# Editing a minibinder against a DUF4864 domain-containing protein

The target is a DUF4864 domain-containing protein: MRRLLAPALLLAAVSAVSAPSRAAEAEADPAIQSTIASQIAAFGRGDAAEAESFASPGIKAMFPDASAFYGMVKQSYAPLVHPRSTHFEPTVTAEGGTIQHVTVVDADGVVWTAVYAMEKVDGRWAISGCTLVKSKETTA

Starting binder: SEKEELRKKLVQFGMYVQQNKEEEFEKTIEEAFKMAKDEEDYEIVKKSYKDNELLLKEVQRILKEKEQ

A model of the two together, with the target as the first chain:
């Protein structure tokens, strides 16, 4: 008399709720890096038309011309005009868009993180926004 | 023109966002939505709001990381 106690196989339904994803690449996207680096180079040359050419259509629509765009850059984004160095962090794909961080050492030696929102327009990357965050980490 | 005034409002919005002036940028984006008259205007305002919201969230992440 052999009685197999087969346990009732209770298959618990595991509901996997996907959290909003944030994915970092292993390195900066080369096309995004080229776009941002080219705009920064144009800022340093004072080439307002070239500098604006890397901005998204939405940004361009905010300014009557490239000189107005570049005037705003010199006033509010001065660290991006003649930086001593830039370092591109890995590109991040977040819910709502693509983000590129760039560590910037400005002409005065102050360290910033430039946070770029990137948009792909007709197969090319364009800059749709930028915010500068001053580093709170100073020399020990 | 009305398009020029909308442009100025959106530039002002972006500058308040960069300055982290929350009351000011919230009021400014509300005003921009009220100024929009056609689908093109409305889409520009929505895009500006979305892009700046993305930037703000990322800035807060950076600031939190630096505090640790």

All structures and binding effects described here are computed predictions, not laboratory measurements.

## E58D and L63Y

Binder Glu58 hydrogen-bonds to target His101 and lies against Ile99 and Val115, while binder Leu63 grazes target Val133. Is binding preserved with E58D and L63Y?

No, it is predicted to be reduced, and the starting design remains the baseline. No reliable bound structure emerges, though the shorter aspartate may fall short of His101.

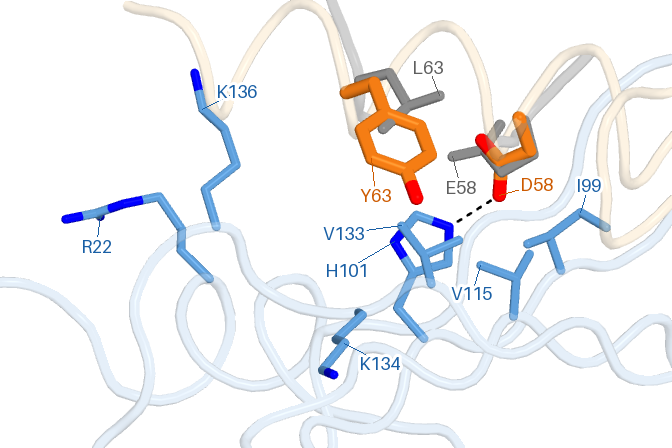
E58D and L63Y near target His101 and Val133, with old side chains gray, new ones orange and target residues blue. Only one of the repeated predictions is pictured each time, with dashes for its possible hydrogen bonds; the description keeps to bonds found in a majority of the models.

## S48A, L54Q and E58S

Binder Ser48 brushes target Met62, Leu54 rests on target Gly97 and Ile99, and Glu58 bonds to target His101. How does the S48A, L54Q, E58S mutant compare with the baseline?

It is predicted to bind far more weakly, with no settled placement. Losing both a nonpolar contact and a hydrogen bond could be responsible.

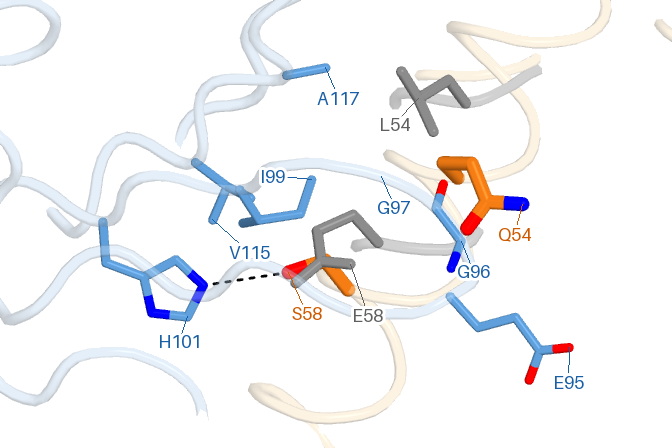
E58S and L54Q near target Gly97, Ile99 and His101.

## R7E and L54F

Binder Arg7 touches target Ala61 and Met62, and Leu54 meets target Gly97 and Ile99. Is the binder improved by R7E with L54F?

It appears not; predicted binding worsens. The new contacts are uncertain, and either the reversed charge or the bulkier ring could be at fault.

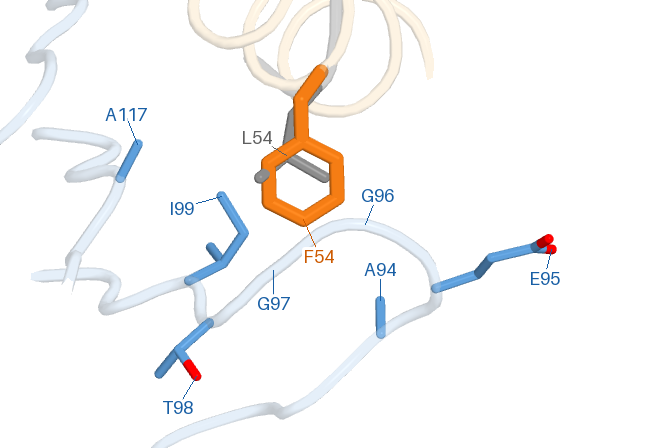
L54F near target Gly97 and Ile99.

## Q18V, L55F and R61Q

Binder Gln18 hydrogen-bonds to the target's Ser76 backbone and touches its Tyr77. Binder Leu55 covers target Val115 to Ala117, Gly129 and Cys130, while binder Arg61 has no steady partner. Do Q18V, L55F and R61Q improve recognition?

No, predicted recognition worsens sharply, leaving no dependable complex. Valine cannot make glutamine's side-chain hydrogen bond, and phenylalanine may crowd the target's strands.

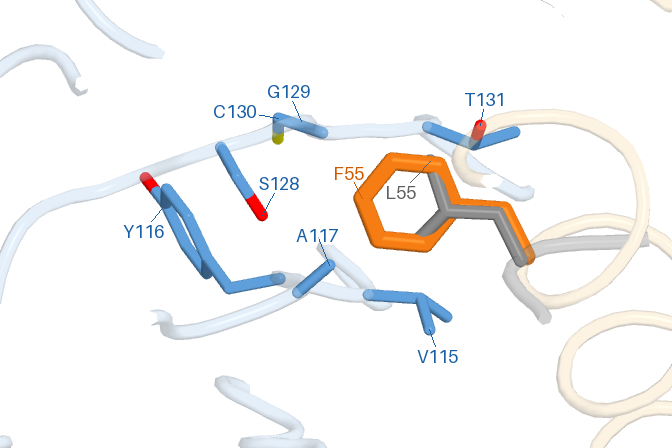
L55F near target Val115, Ala117 and Gly129.

## D41E

Asp41, in the binder's third helix, makes no lasting target contact. Is binding preserved in the D41E mutant?

Preserved and greatly improved, the prediction says, so this becomes the baseline. Glu41 has no steady partner either. Elsewhere, binder Gln18, Ile44 and Leu54 pick up target Leu132, Ala61 and Gly96, respectively, while binder Val59 loses target Thr131. Direct contacts don't explain the gain; glutamate's greater preference for helices may contribute.

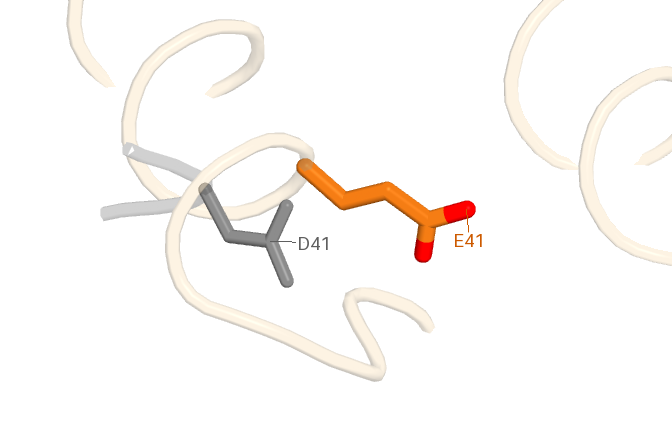
D41E, with no target residue close enough to draw.

## L54V and I62V

Binder Leu54 now lies against target Gly96, Gly97 and Ile99, and binder Ile62 against target His101 and Val133. How does the L54V, I62V mutant bind compared with the baseline?

Much more weakly, by prediction, and without a clear arrangement. Both edits trim nonpolar side chains, which may leave gaps.

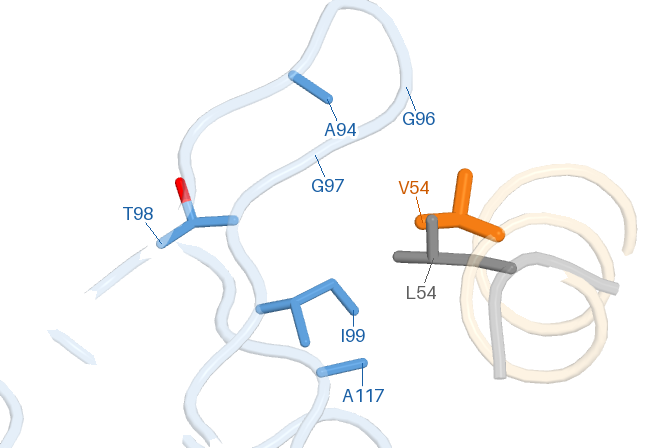
L54V near target Gly96, Gly97 and Ile99.

## L55F

Binder Leu55 sits on target Val115, Ala117, Gly129, Cys130 and Thr131. Is the binder improved by L55F alone?

It appears not; computed binding worsens greatly. No trustworthy structure results, but the binder probably lies too close to these strands to accommodate a ring.

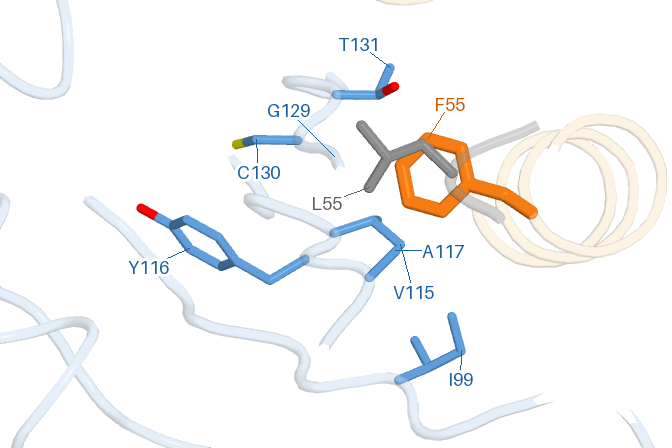
L55F near target Val115, Ala117 and Thr131.

## V17W

Val17, in the binder's first helix, touches target Thr131. Does V17W confer better recognition?

No, modelled recognition is far worse, and the binder's position becomes uncertain. Tryptophan is probably too large for this spot.

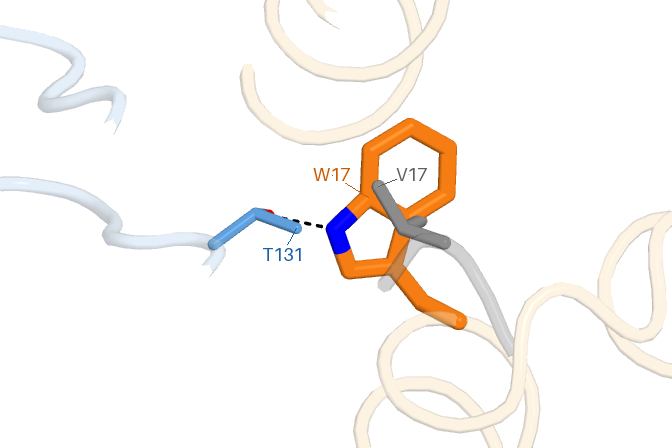
V17W beside target Thr131.

## L54Y

Binder Leu54 nestles against target Gly96, Gly97 and Ile99. Is binding preserved with L54Y?

No, it is predicted to fall steeply, with no reliable contacts to inspect. Glutamine, phenylalanine and valine here also appear in weaker mutants, although with other edits, suggesting that this glycine-rich surface suits leucine's particular shape and nonpolar character.

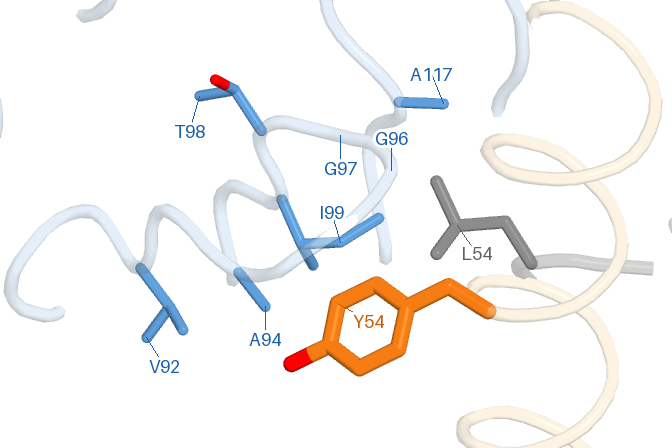
L54Y near target Gly96, Gly97 and Ile99.

## R7Q and E67N

Binder Arg7 now touches target Met62 and Phe63, while binder Glu67 has no steady partner. How does the R7Q, E67N mutant compare with the baseline?

It is predicted to bind more tightly, and both edits are carried forward. Gln7 keeps those contacts and hydrogen-bonds to the target's Ala61 backbone. Binder Val11 gains target Phe63, and Asn67 grazes target Lys136. The new bond plausibly helps, though neither edit is tested alone.

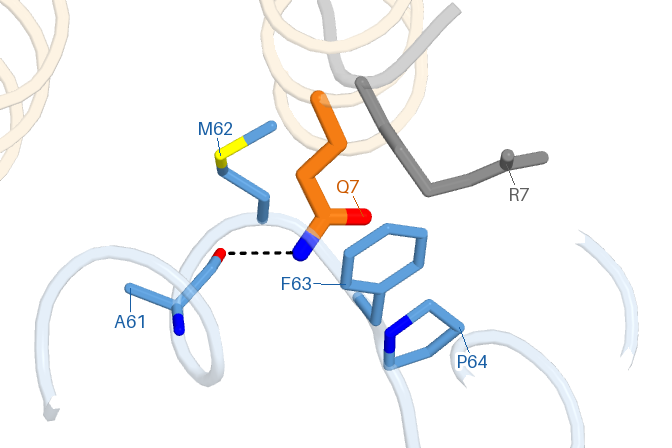
R7Q near target Ala61, Met62 and Phe63.

## R61E and I62N

Binder Arg61 lies against the target's similarly charged Arg22, and binder Ile62 touches target His101 and Val133. Is the binder improved by R61E with I62N?

It appears not; predicted binding is far worse, and the complex is poorly defined. Glutamate ought to suit Arg22, so making position 62 polar is the likelier cause.

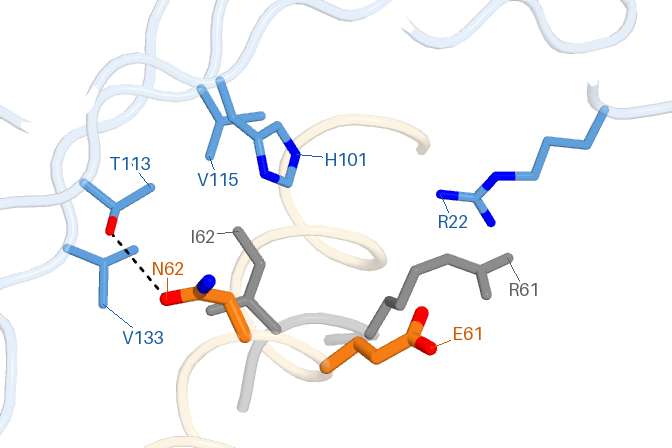
I62N and R61E near target Arg22, His101 and Val133.

## Q7D, I44F and R61Y

Binder Gln7 bonds to target Ala61 and touches Met62 and Phe63. Binder Ile44 and Arg61 meet target Ala61 and Arg22, respectively. Do Q7D, I44F and R61Y improve recognition?

No, predicted recognition drops sharply. Asp7 keeps only target Met62, although Phe44 spreads over target Gly58, Ala61 and Met62, and Tyr61 hydrogen-bonds to target Arg22. Added contacts evidently guarantee little. As with R7E, a negative charge at position 7 may be unwelcome.

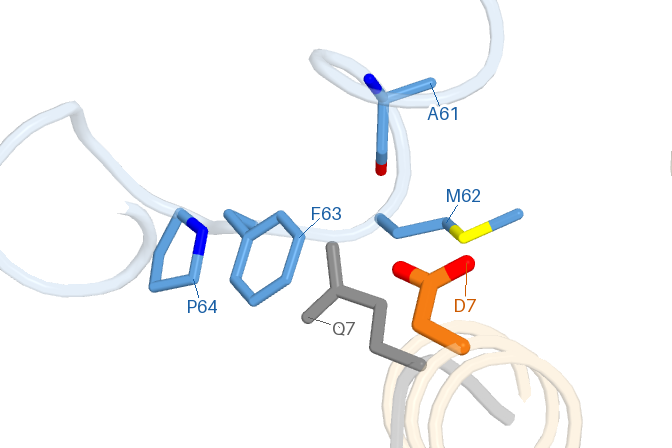
Q7D near target Ala61, Met62 and Phe63.

## Q18M

Binder Gln18 hydrogen-bonds to the target's Leu132 backbone and, through its own backbone, to target Thr131. Is binding preserved in the Q18M mutant?

No, it is expected to be much reduced. Met18 touches target Tyr77 but makes neither bond, and binder Gln7, Leu10 and Val11 lose contacts at target Met62 or Phe63. Glutamine's amide, which methionine and valine both lack, probably helps seat the first helix.

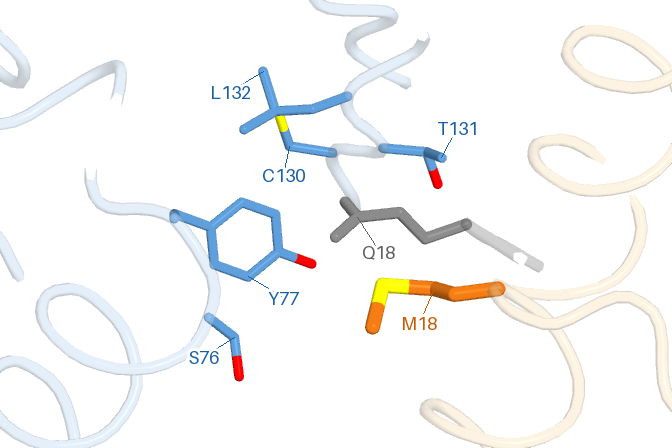
Q18M near target Tyr77, Thr131 and Leu132.

## I44L, E53K and K66Q

In the binder, Ile44 touches target Ala61, Glu53 has no steady partner, and Lys66 lies against target Lys136. How does the I44L, E53K, K66Q mutant compare with the baseline?

It is predicted to bind more tightly and becomes the new baseline. Leu44 adds target Gly58, Lys53 stays unpartnered, and Gln66 hydrogen-bonds to the target's Lys134 backbone and, through its own backbone, to Lys136. Binder Val59 and Leu63 gain target Thr131 and Val133, respectively. The new bonds and relief of repulsion between lysines may help, but no single edit can be credited.

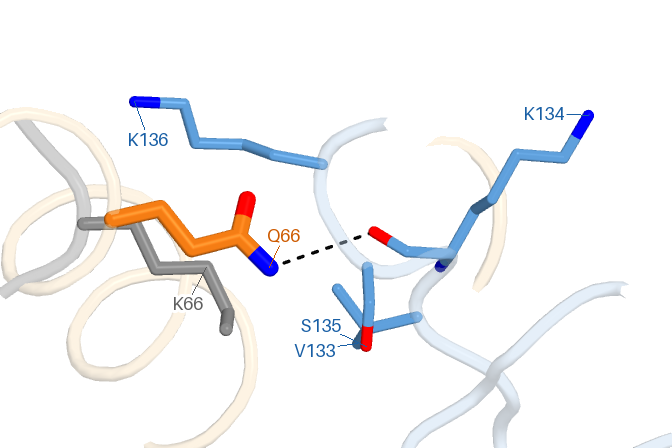
K66Q near target Lys134 and Lys136.

## V11R, R61K and L63K

In the binder, Val11 touches target Met62 and Phe63, Arg61 meets target Arg22, and Leu63 rests on target Val133. Do V11R, R61K and L63K improve the design?

It appears not; modelled binding worsens. Arg11 bonds to the Met62 backbone and Lys63 keeps Val133, but Lys61 loses contact, and binder Glu58 gives up its salt bridge to target Arg22 and its packing against His101. Those losses, or charges placed on nonpolar patches, may outweigh the new bond.

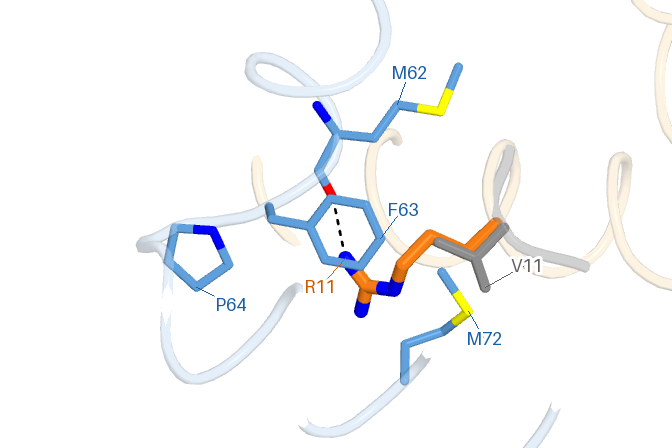
V11R near target Met62 and Phe63.

## L55K

Binder Leu55 spans target Val115, Ala117 and Gly129 to Thr131. Does L55K confer better recognition?

No, computed recognition is far worse. Lys55 hydrogen-bonds to Thr131 but leaves Val115, and binder Glu58 loses target Arg22 and Ile99. Burying a charge on this largely nonpolar surface probably costs more than the bond returns.

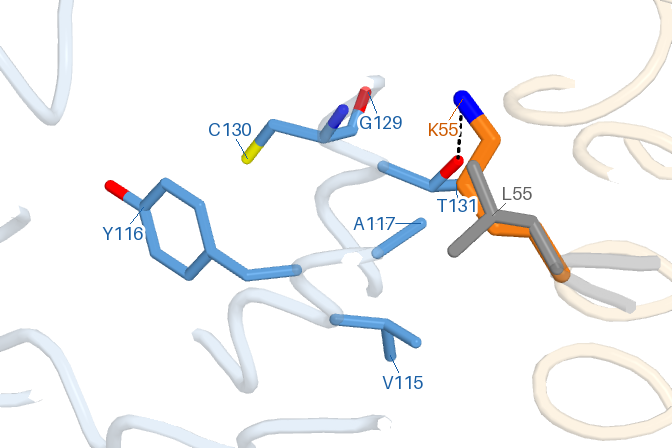
L55K near target Val115, Ala117 and Thr131.

## What does this target want from a binder?

The best design overall carries R7Q, D41E, I44L, E53K, K66Q and E67N, and is predicted to bind far better than the start.

Its sequence: SEKEELQKKLVQFGMYVQQNKEEEFEKTIEEAFKMAKDEEEYELVKKSYKDNKLLLKEVQRILKEQNQ

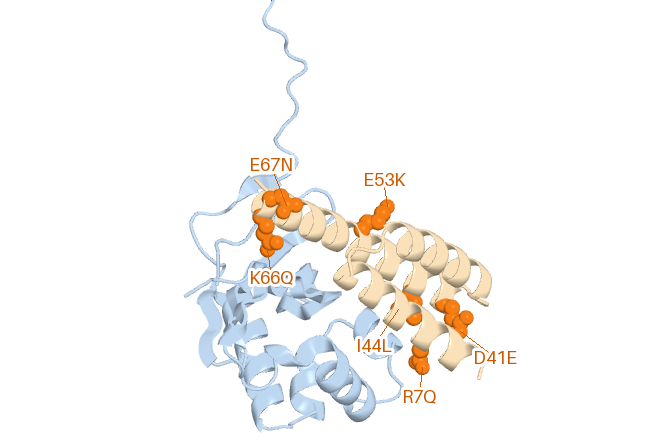
The final complex, with the target pale blue, the binder pale orange and side chains that differ from the start as orange spheres.

The predictions favor medium-sized nonpolar side chains against the target's strands, most clearly binder Leu54 and Leu55, along with a compact Val17. Combined edits suggest also keeping binder Ile62, Val11 and Glu58, whose long acidic side chain reaches target Arg22 and His101.

Around that core, they favor glutamines that bond to the target's backbone, clearly at binder position 18 and more tentatively at 7 and 66. Glutamate is strongly preferred to aspartate at position 41, despite making no steady contact.

They argue against aromatic rings at binder positions 17, 54 and 55, lysine at 55, and losing the amide at 18. Less certainly, they discourage acids at 7 and shorter side chains at 58 and 62.